The starting design is a 90-residue minibinder that lays two helices along a mostly helical target, a WXG100 family type VII secretion target from Amphibacillus.

Target sequence: MSLQIKVDPNLVESLLKKPQLIANDEMMQVITEIKGAGEALSDWKGEASKAHQTMQEKLLQTIGKNQRLMVEVLETLYYAIDQFEEKDEELSRQFKTTVEYYHNQ

Starting binder sequence: DDDEDDDEDDEEEDEEDEKIRKVYKKYRKELAKTIEQAKEFIKFMKKIIDSPDDPSPEDVKIIAKMLRLLKRSLRLIRELRDFDKEILDN

Modelled complex:
Amino acid sequence: MSLQIKVDPNLVESLLKKPQLIANDEMMQVITEIKGAGEALSDWKGEASKAHQTMQEKLLQTIGKNQRLMVEVLETLYYAIDQFEEKDEELSRQFKTTVEYYHNQ
Amino acid sequence: DDDEDDDEDDEEEDEEDEKIRKVYKKYRKELAKTIEQAKEFIKFMKKIIDSPDDPSPEDVKIIAKMLRLLKRSLRLIRELRDFDKEILDN
Repeated sequence: MSLQIKVDPNLVESLLKKPQLIANDEMMQVITEIKGAGEALSDWKGEASKAHQTMQEKLLQTIGKNQRLMVEVLETLYYAIDQFEEKDEELSRQFKTTVEYYHNQ
Repeated sequence: DDDEDDDEDDEEEDEEDEKIRKVYKKYRKELAKTIEQAKEFIKFMKKIIDSPDDPSPEDVKIIAKMLRLLKRSLRLIRELRDFDKEILDN
């Protein structure tokens, strides 16, 4: 028996769309706001400021890596269900956009 | 030794399932690193807000906003971590 998503097309929507919503809308918004807040602190100097900048860069890099791995999970799942004729064309387009955003930024 | 993985007649399905599990395991490992980094950053930001390390009052407001964003990122990372229960519950 394979993954449950091969049996229930409704799981495709919930398992692929929900993680993409988090990755695209919510996490991308948080990343953008973190970067903006960091730029707004550019007049803050000293060792604490340098430590903050280092931690921000490290966290953003790790989040980006997580999102790339999430995209890889989604891509693997999407390919596994490709043999179902119920494949969602709109989901596929949004998935490709998500992949390009996190890889090319 | 290499050998008797040779029930390869089913391996297309098993190989695909194993690939998904490998990618997912790698993802969980990286999420754990991110959670620890976010916790460390949150702890650092709390220390700055509570101590007189001399950011301006305006910068303190931005640091407070950053703290809220870090907590939100941690919540989102944990939601992504829990996503796997629905994928691999087989």

All structures and effects described here are computed predictions, not measurements, and real binding may differ.

Target residues are marked as such, and all others belong to the binder. Helix 1 runs from I20, against target T76 and L77, through a polar stretch where E30 forms a salt bridge with target K65, to I48, against target W44. Helix 2 runs back with a row of nonpolar side chains, from I62 and I63 on target L41 to L80 and F83 around target P19.

Step 1 is E40→W/I62→F. E40, on helix 1, only grazes target M55, while I62, on helix 2, rests against target A37, A40 and L41. Under this variant, interaction with the target is predicted to be strongly disfavoured. No reliable pose emerges. A rigid ring may not fit where isoleucine meets the target helix so closely, but the tryptophan could also be responsible. The starting sequence remains the working design.

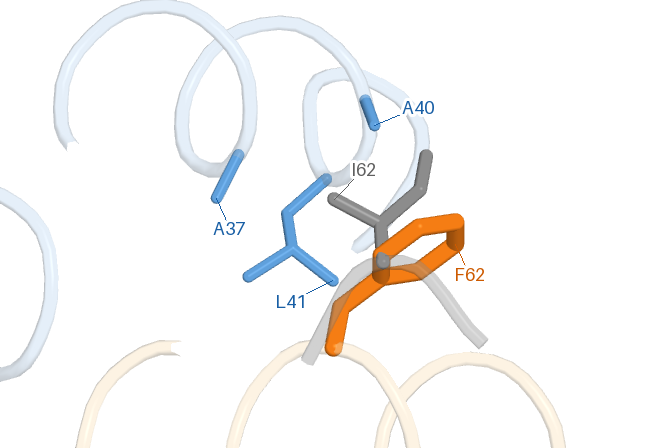
I62→F beside target A37, A40 and L41, with the old side chain in gray, the new one in orange and target residues in blue. Here and below, any dashes link polar atoms that lie close in one sampled model; only those that persist from model to model count as bonds in the text.

Step 2 is K26→L, on helix 1, where the lysine lies against target L69. This substitution within the binding region has a neutral influence on predicted binding. Leucine meets the same residue, which suggests that the lysine's carbon chain already supplies what this contact can use. K26 stays.

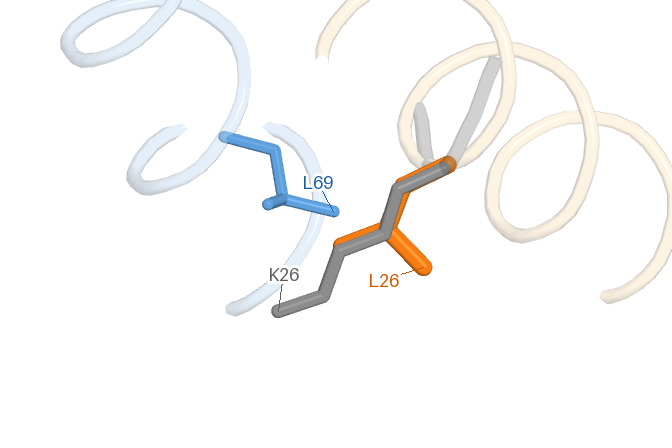
K26→L next to target L69.

Step 3 is Q37→L. The glutamine, on helix 1, touches target K58 and T62 and hydrogen bonds to the latter. Computed verdict: impaired binder. Leucine keeps only target K58, and the pose shifts. Its side chain cannot bond to a threonine hydroxyl, so the amide probably helps hold the helix in register. Q37 stays.

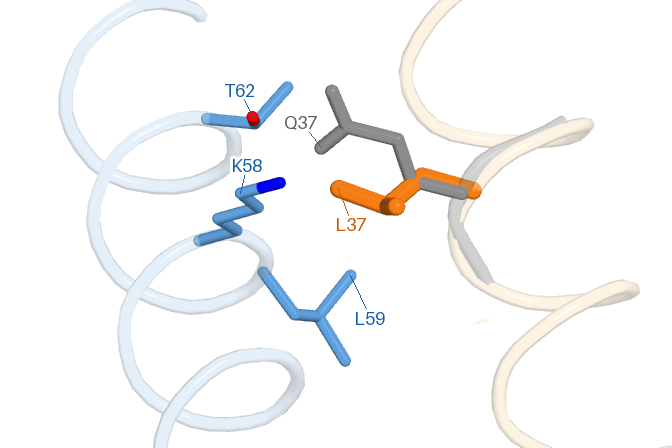
Q37→L with target K58, L59 and T62.

Step 4 is L31→A, on helix 1, where the leucine presses against target N66. Under this variant, interaction with the target is expected to be favoured. Alanine hardly reaches target N66, which now hydrogen bonds to Y27 and touches E30. T34 moves its hydrogen bond from target N66 to the backbone of target T62. Removing nonpolar bulk likely gives the asparagine room to settle among polar partners. L31→A enters the working design.

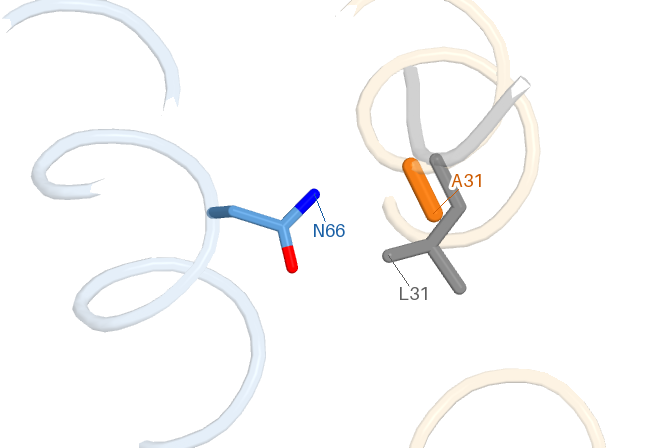
L31→A beside target N66.

Step 5 is F41→Q/D59→Q. F41, on helix 1, covers target H52, M55, Q56 and L59. D59, on helix 2, touches target L41 and sits near the like charge of target D43. The pair has a neutral influence on modelled binding. Q41 retains only target M55, while Q59 touches target L41 and W44 and hydrogen bonds to target D43. Relief of repulsion may offset lost packing, or neither change may matter much. Neither is kept.

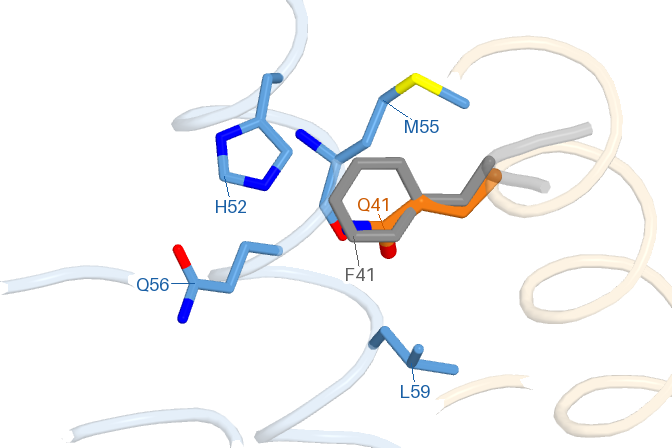
F41→Q with target H52, M55, Q56 and L59.

Step 6 is Y27→K/I77→Q. Y27, on helix 1, hydrogen bonds to target N66 and lies against target L69 and M70. I77 meets target N66 from helix 2. Predicted verdict: severely impaired binder. The binder adopts a different pose, with K27 on target L59 and Q77 among target M27, V30 and I63. Exchanging a ring and a branched hydrocarbon for flexible polar chains probably removes support for the original arrangement, though their shares cannot be separated. Both substitutions are dropped.

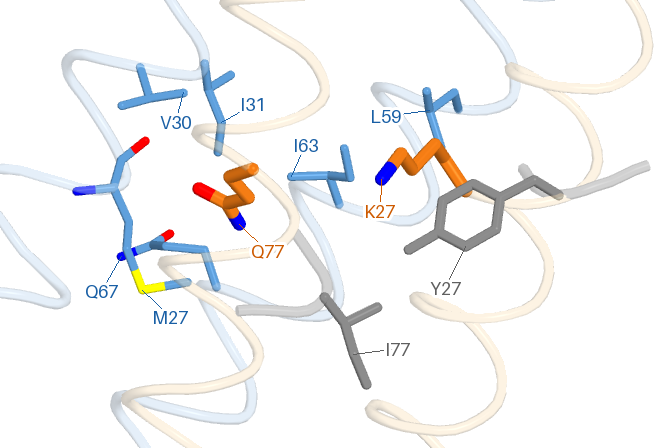
Y27→K/I77→Q in an overlay of the two binders, with target M27, V30, I31, L59, I63 and Q67.

Step 7 is F44→Q. This helix 1 ring spreads across target A48, A51, H52 and M55. Under the variant, interaction is predicted to be disfavoured. Glutamine only brushes the last three. Elsewhere I77 gains target M27, but E16 leaves target A80, T34 loses its bond to target T62, and E79 loses a salt bridge with target K18. The small target alanines likely leave a shallow surface that a flat ring covers better than an amide. F44 stays.

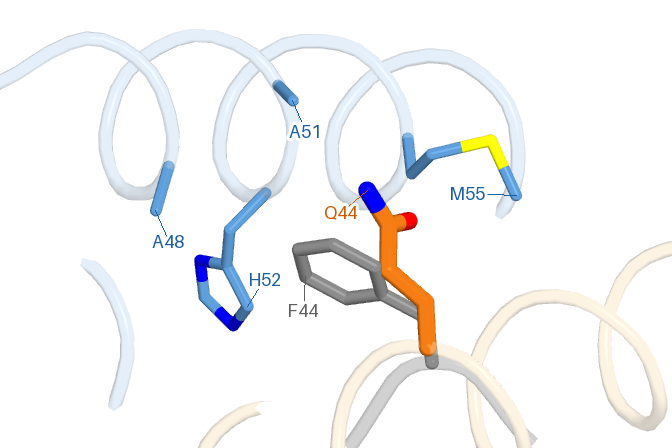
F44→Q facing target A48, A51, H52 and M55.

Step 8 is E13→Q/L88→M. E13, early in helix 1, forms a salt bridge with target K6, and L88, in the tail after helix 2, grazes target S2. Together they have a neutral influence on computed binding. Q13 still touches target K6 without the charge pairing, and M88 reaches target L3. E16 loses target A80, and E79 its salt bridge. These peripheral contacts seem either to count for little or to cancel. The working design is unchanged.

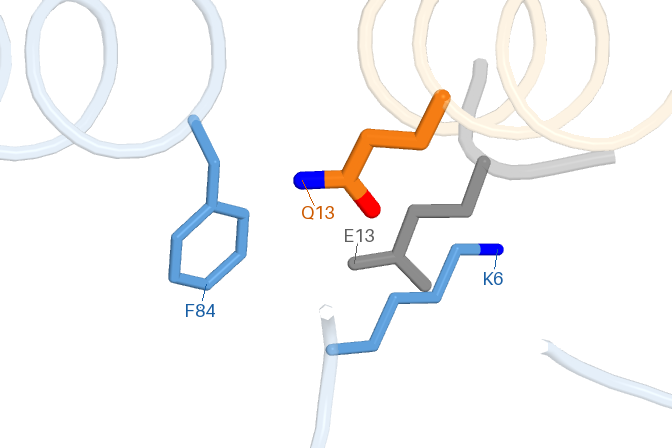
E13→Q with target K6 and F84.

Step 9 is D6→Y, in the acidic opening loop, where the aspartate has no lasting contact with the target. Modelled verdict: equivalent binder. Tyrosine finds no steady partner either, probably because the loop lies away from the interface. T34 gains a bond to target N66 and E30 loses touch with it, distant shifts that the contacts at position 6 do not explain. D6 stays.

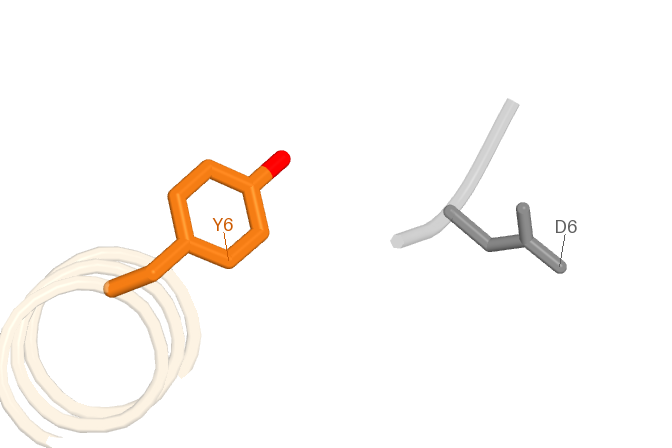
D6→Y in an overlay of the two binders, with no target residue near enough to draw.

Step 10 is L69→K. The leucine sits midway along helix 2, against target E33 and I34. Under this variant, interaction is expected to be strongly disfavoured. The binder can no longer be placed with confidence. Lysine could in principle pair with target E33, but the cost of burying a charge beside target I34 likely outweighs that. L69 stays.

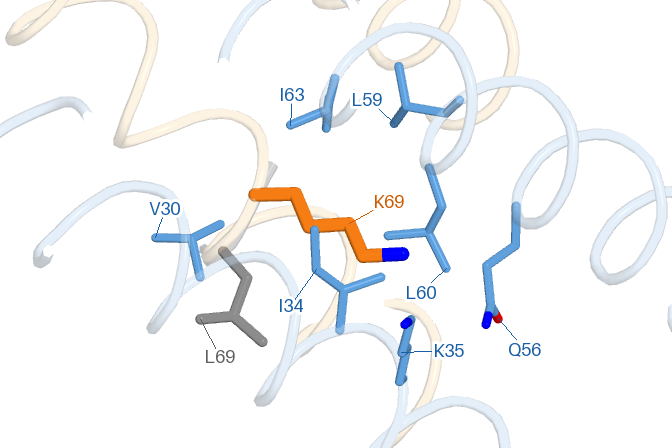
L69→K overlaid on the working design's pose, with target V30, I34, K35, Q56, L59, L60 and I63.

Step 11 is E13→Q alone, at the glutamate paired with target K6. The substitution has a neutral influence on predicted binding. Q13 now scarcely meets that lysine, and the E16 contact with target A80 and the E79 bridge to target K18 disappear again. The charge pair at position 13 appears dispensable, as is common where water competes for both partners. The substitution is not kept.

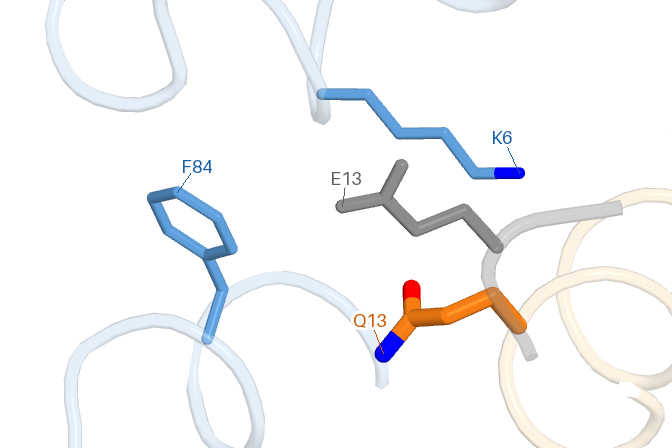
E13→Q near target K6 and F84.

Step 12 is A38→G/L88→A. A38, on helix 1, touches target L59, and L88 skims target S2. Computed verdict: equivalent binder. G38 is nearly out of reach of target L59, and A88 has no stable contact. New hydrogen bonds join D17 to target S2, and T34 and the A31 backbone to target N66, while Y27 loses its bond there and F83 leaves target L15. The trimmed side chains may contribute little, or the new bonds may compensate. Neither substitution is carried forward.

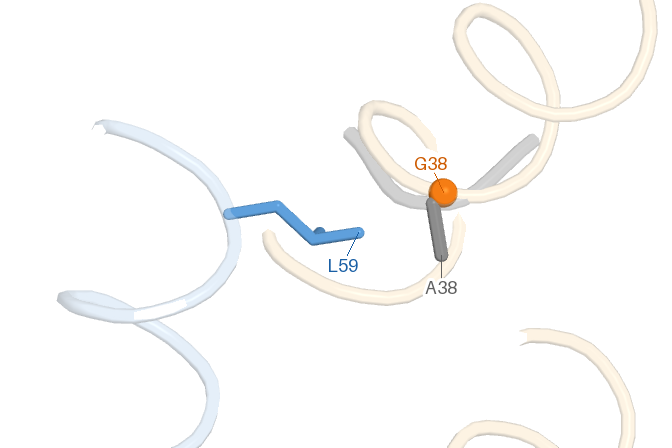
A38→G beside target L59.

Step 13 is L69→E, again replacing the leucine that lies on target E33 and I34. Under this variant, interaction is predicted to be strongly disfavoured. No dependable pose is found. Repulsion from target E33 may contribute, but since lysine fares as badly, the simpler inference is that this site needs a nonpolar side chain. L69 stays.

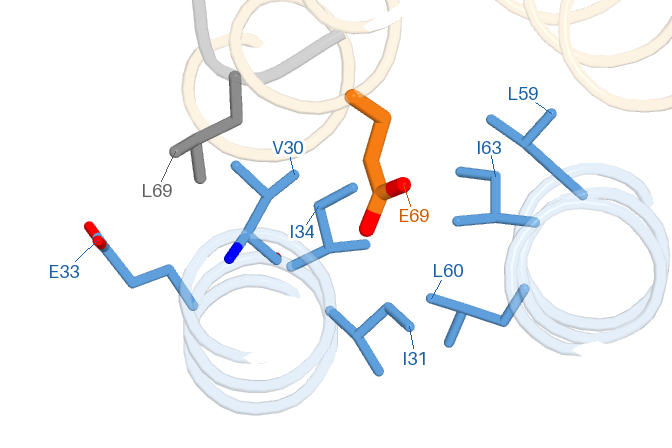
L69→E overlaid on the working design's pose, with target V30, I31, E33, I34, L59, L60 and I63.

Step 14 is D17→R/F44→W, both on helix 1. D17 lightly touches target M1 and S2, and F44 covers target A48, A51, H52 and M55. The pair strongly disfavours modelled binding. The complex is too uncertain for new contacts to be read. Given the glutamine result, position 44 may need both the size and the nonpolar face of phenylalanine, but the arginine cannot be excluded as the cause. Both are dropped.

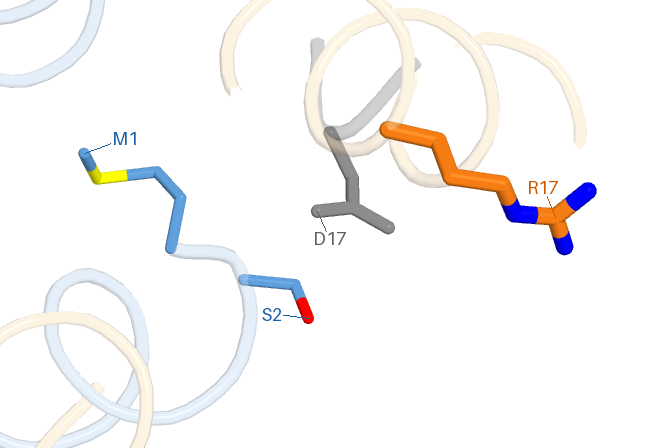
D17→R overlaid on the working design's pose, with target M1 and S2.

Step 15 is A38→L/F41→Q. These residues lie one turn apart on helix 1 and both touch target L59, with F41 also on target H52, M55 and Q56. Predicted verdict: improved binder. L38 lies against target L59, while Q41 touches target M55 and L59 and hydrogen bonds to the backbone of target M55. E16 gains target Y79. T34 loses its bond to target T62, L70 leaves target L59, and L76 leaves target M27. Leucine plausibly takes over nonpolar packing as the ring departs, leaving glutamine to make a bond it lacks in step 5. Neither substitution is tested alone, so the credit goes to the pair, and both join the working design.

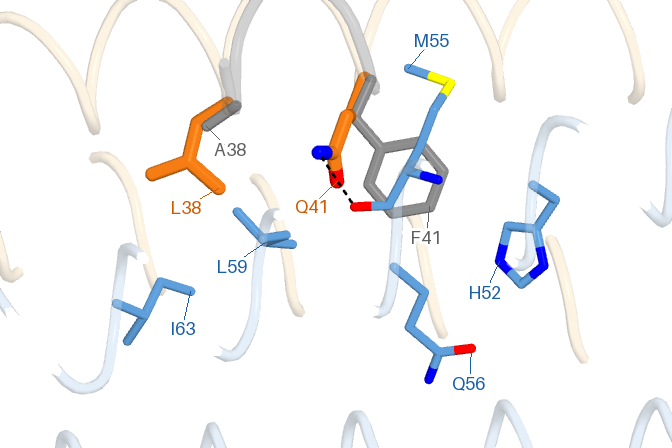
A38→L/F41→Q with target H52, M55, Q56, L59 and I63.

Step 16 is I63→L, on helix 2, where the isoleucine contacts target L41 and W44. Under this variant, interaction is expected to be essentially unaffected. Leucine keeps both contacts, so the patch seems to accept either branching pattern. E13 and D17 gain salt bridges with target K6 to no evident benefit, consistent with step 11. I63 stays.

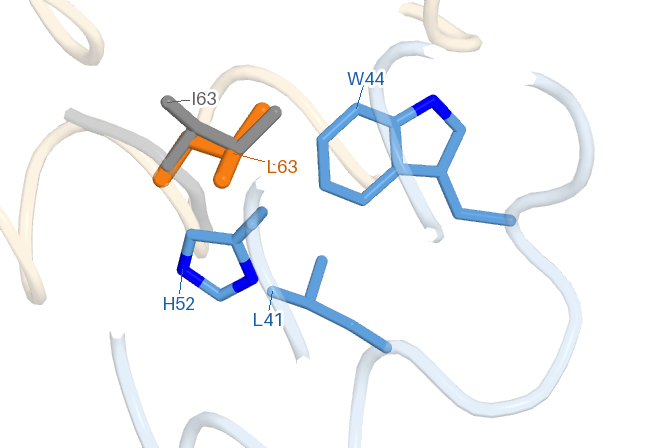
I63→L with target L41, W44 and H52.

The best design overall carries L31→A/A38→L/F41→Q. It is predicted to be a far better binder than the starting design, and its interface is modelled with confidence.

Final binder sequence: DDDEDDDEDDEEEDEEDEKIRKVYKKYRKEAAKTIEQLKEQIKFMKKIIDSPDDPSPEDVKIIAKMLRLLKRSLRLIRELRDFDKEILDN

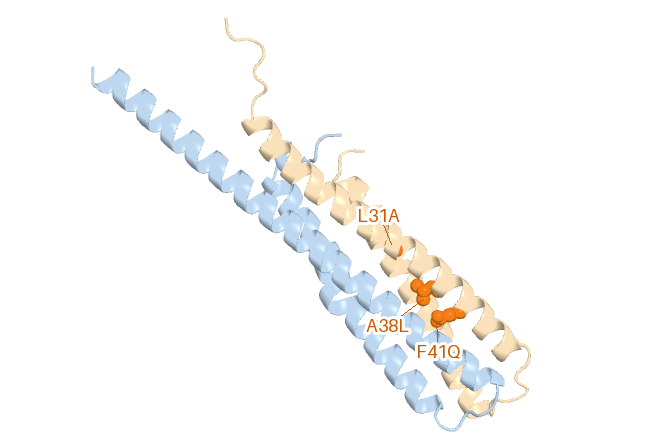
The whole final complex, with the target in pale blue, the binder in pale orange and the side chains of L31→A/A38→L/F41→Q as orange spheres.

Against this target, the predictions favour a long, largely nonpolar two-helix face with a few well-placed polar groups. Single substitutions point to nonpolar leucine at 69 against target I34, phenylalanine at 44 over target A48 and A51, a hydrogen-bonding glutamine at 37 for target T62, and a small side chain at 31 beside target N66. Leucine at 38 and glutamine at 41 are favoured together around target M55 and L59. Y27, I62 and I77 appear worth keeping, though that evidence comes only from paired substitutions.

Positions 6, 13, 26, 63 and 88 tolerate the changes tried without predicted gain. The predictions argue against either charge at 69, loss of the amide at 37 or the ring at 44, leucine's bulk at 31 and, less certainly, bulkier aromatic side chains at 40, 44 and 62.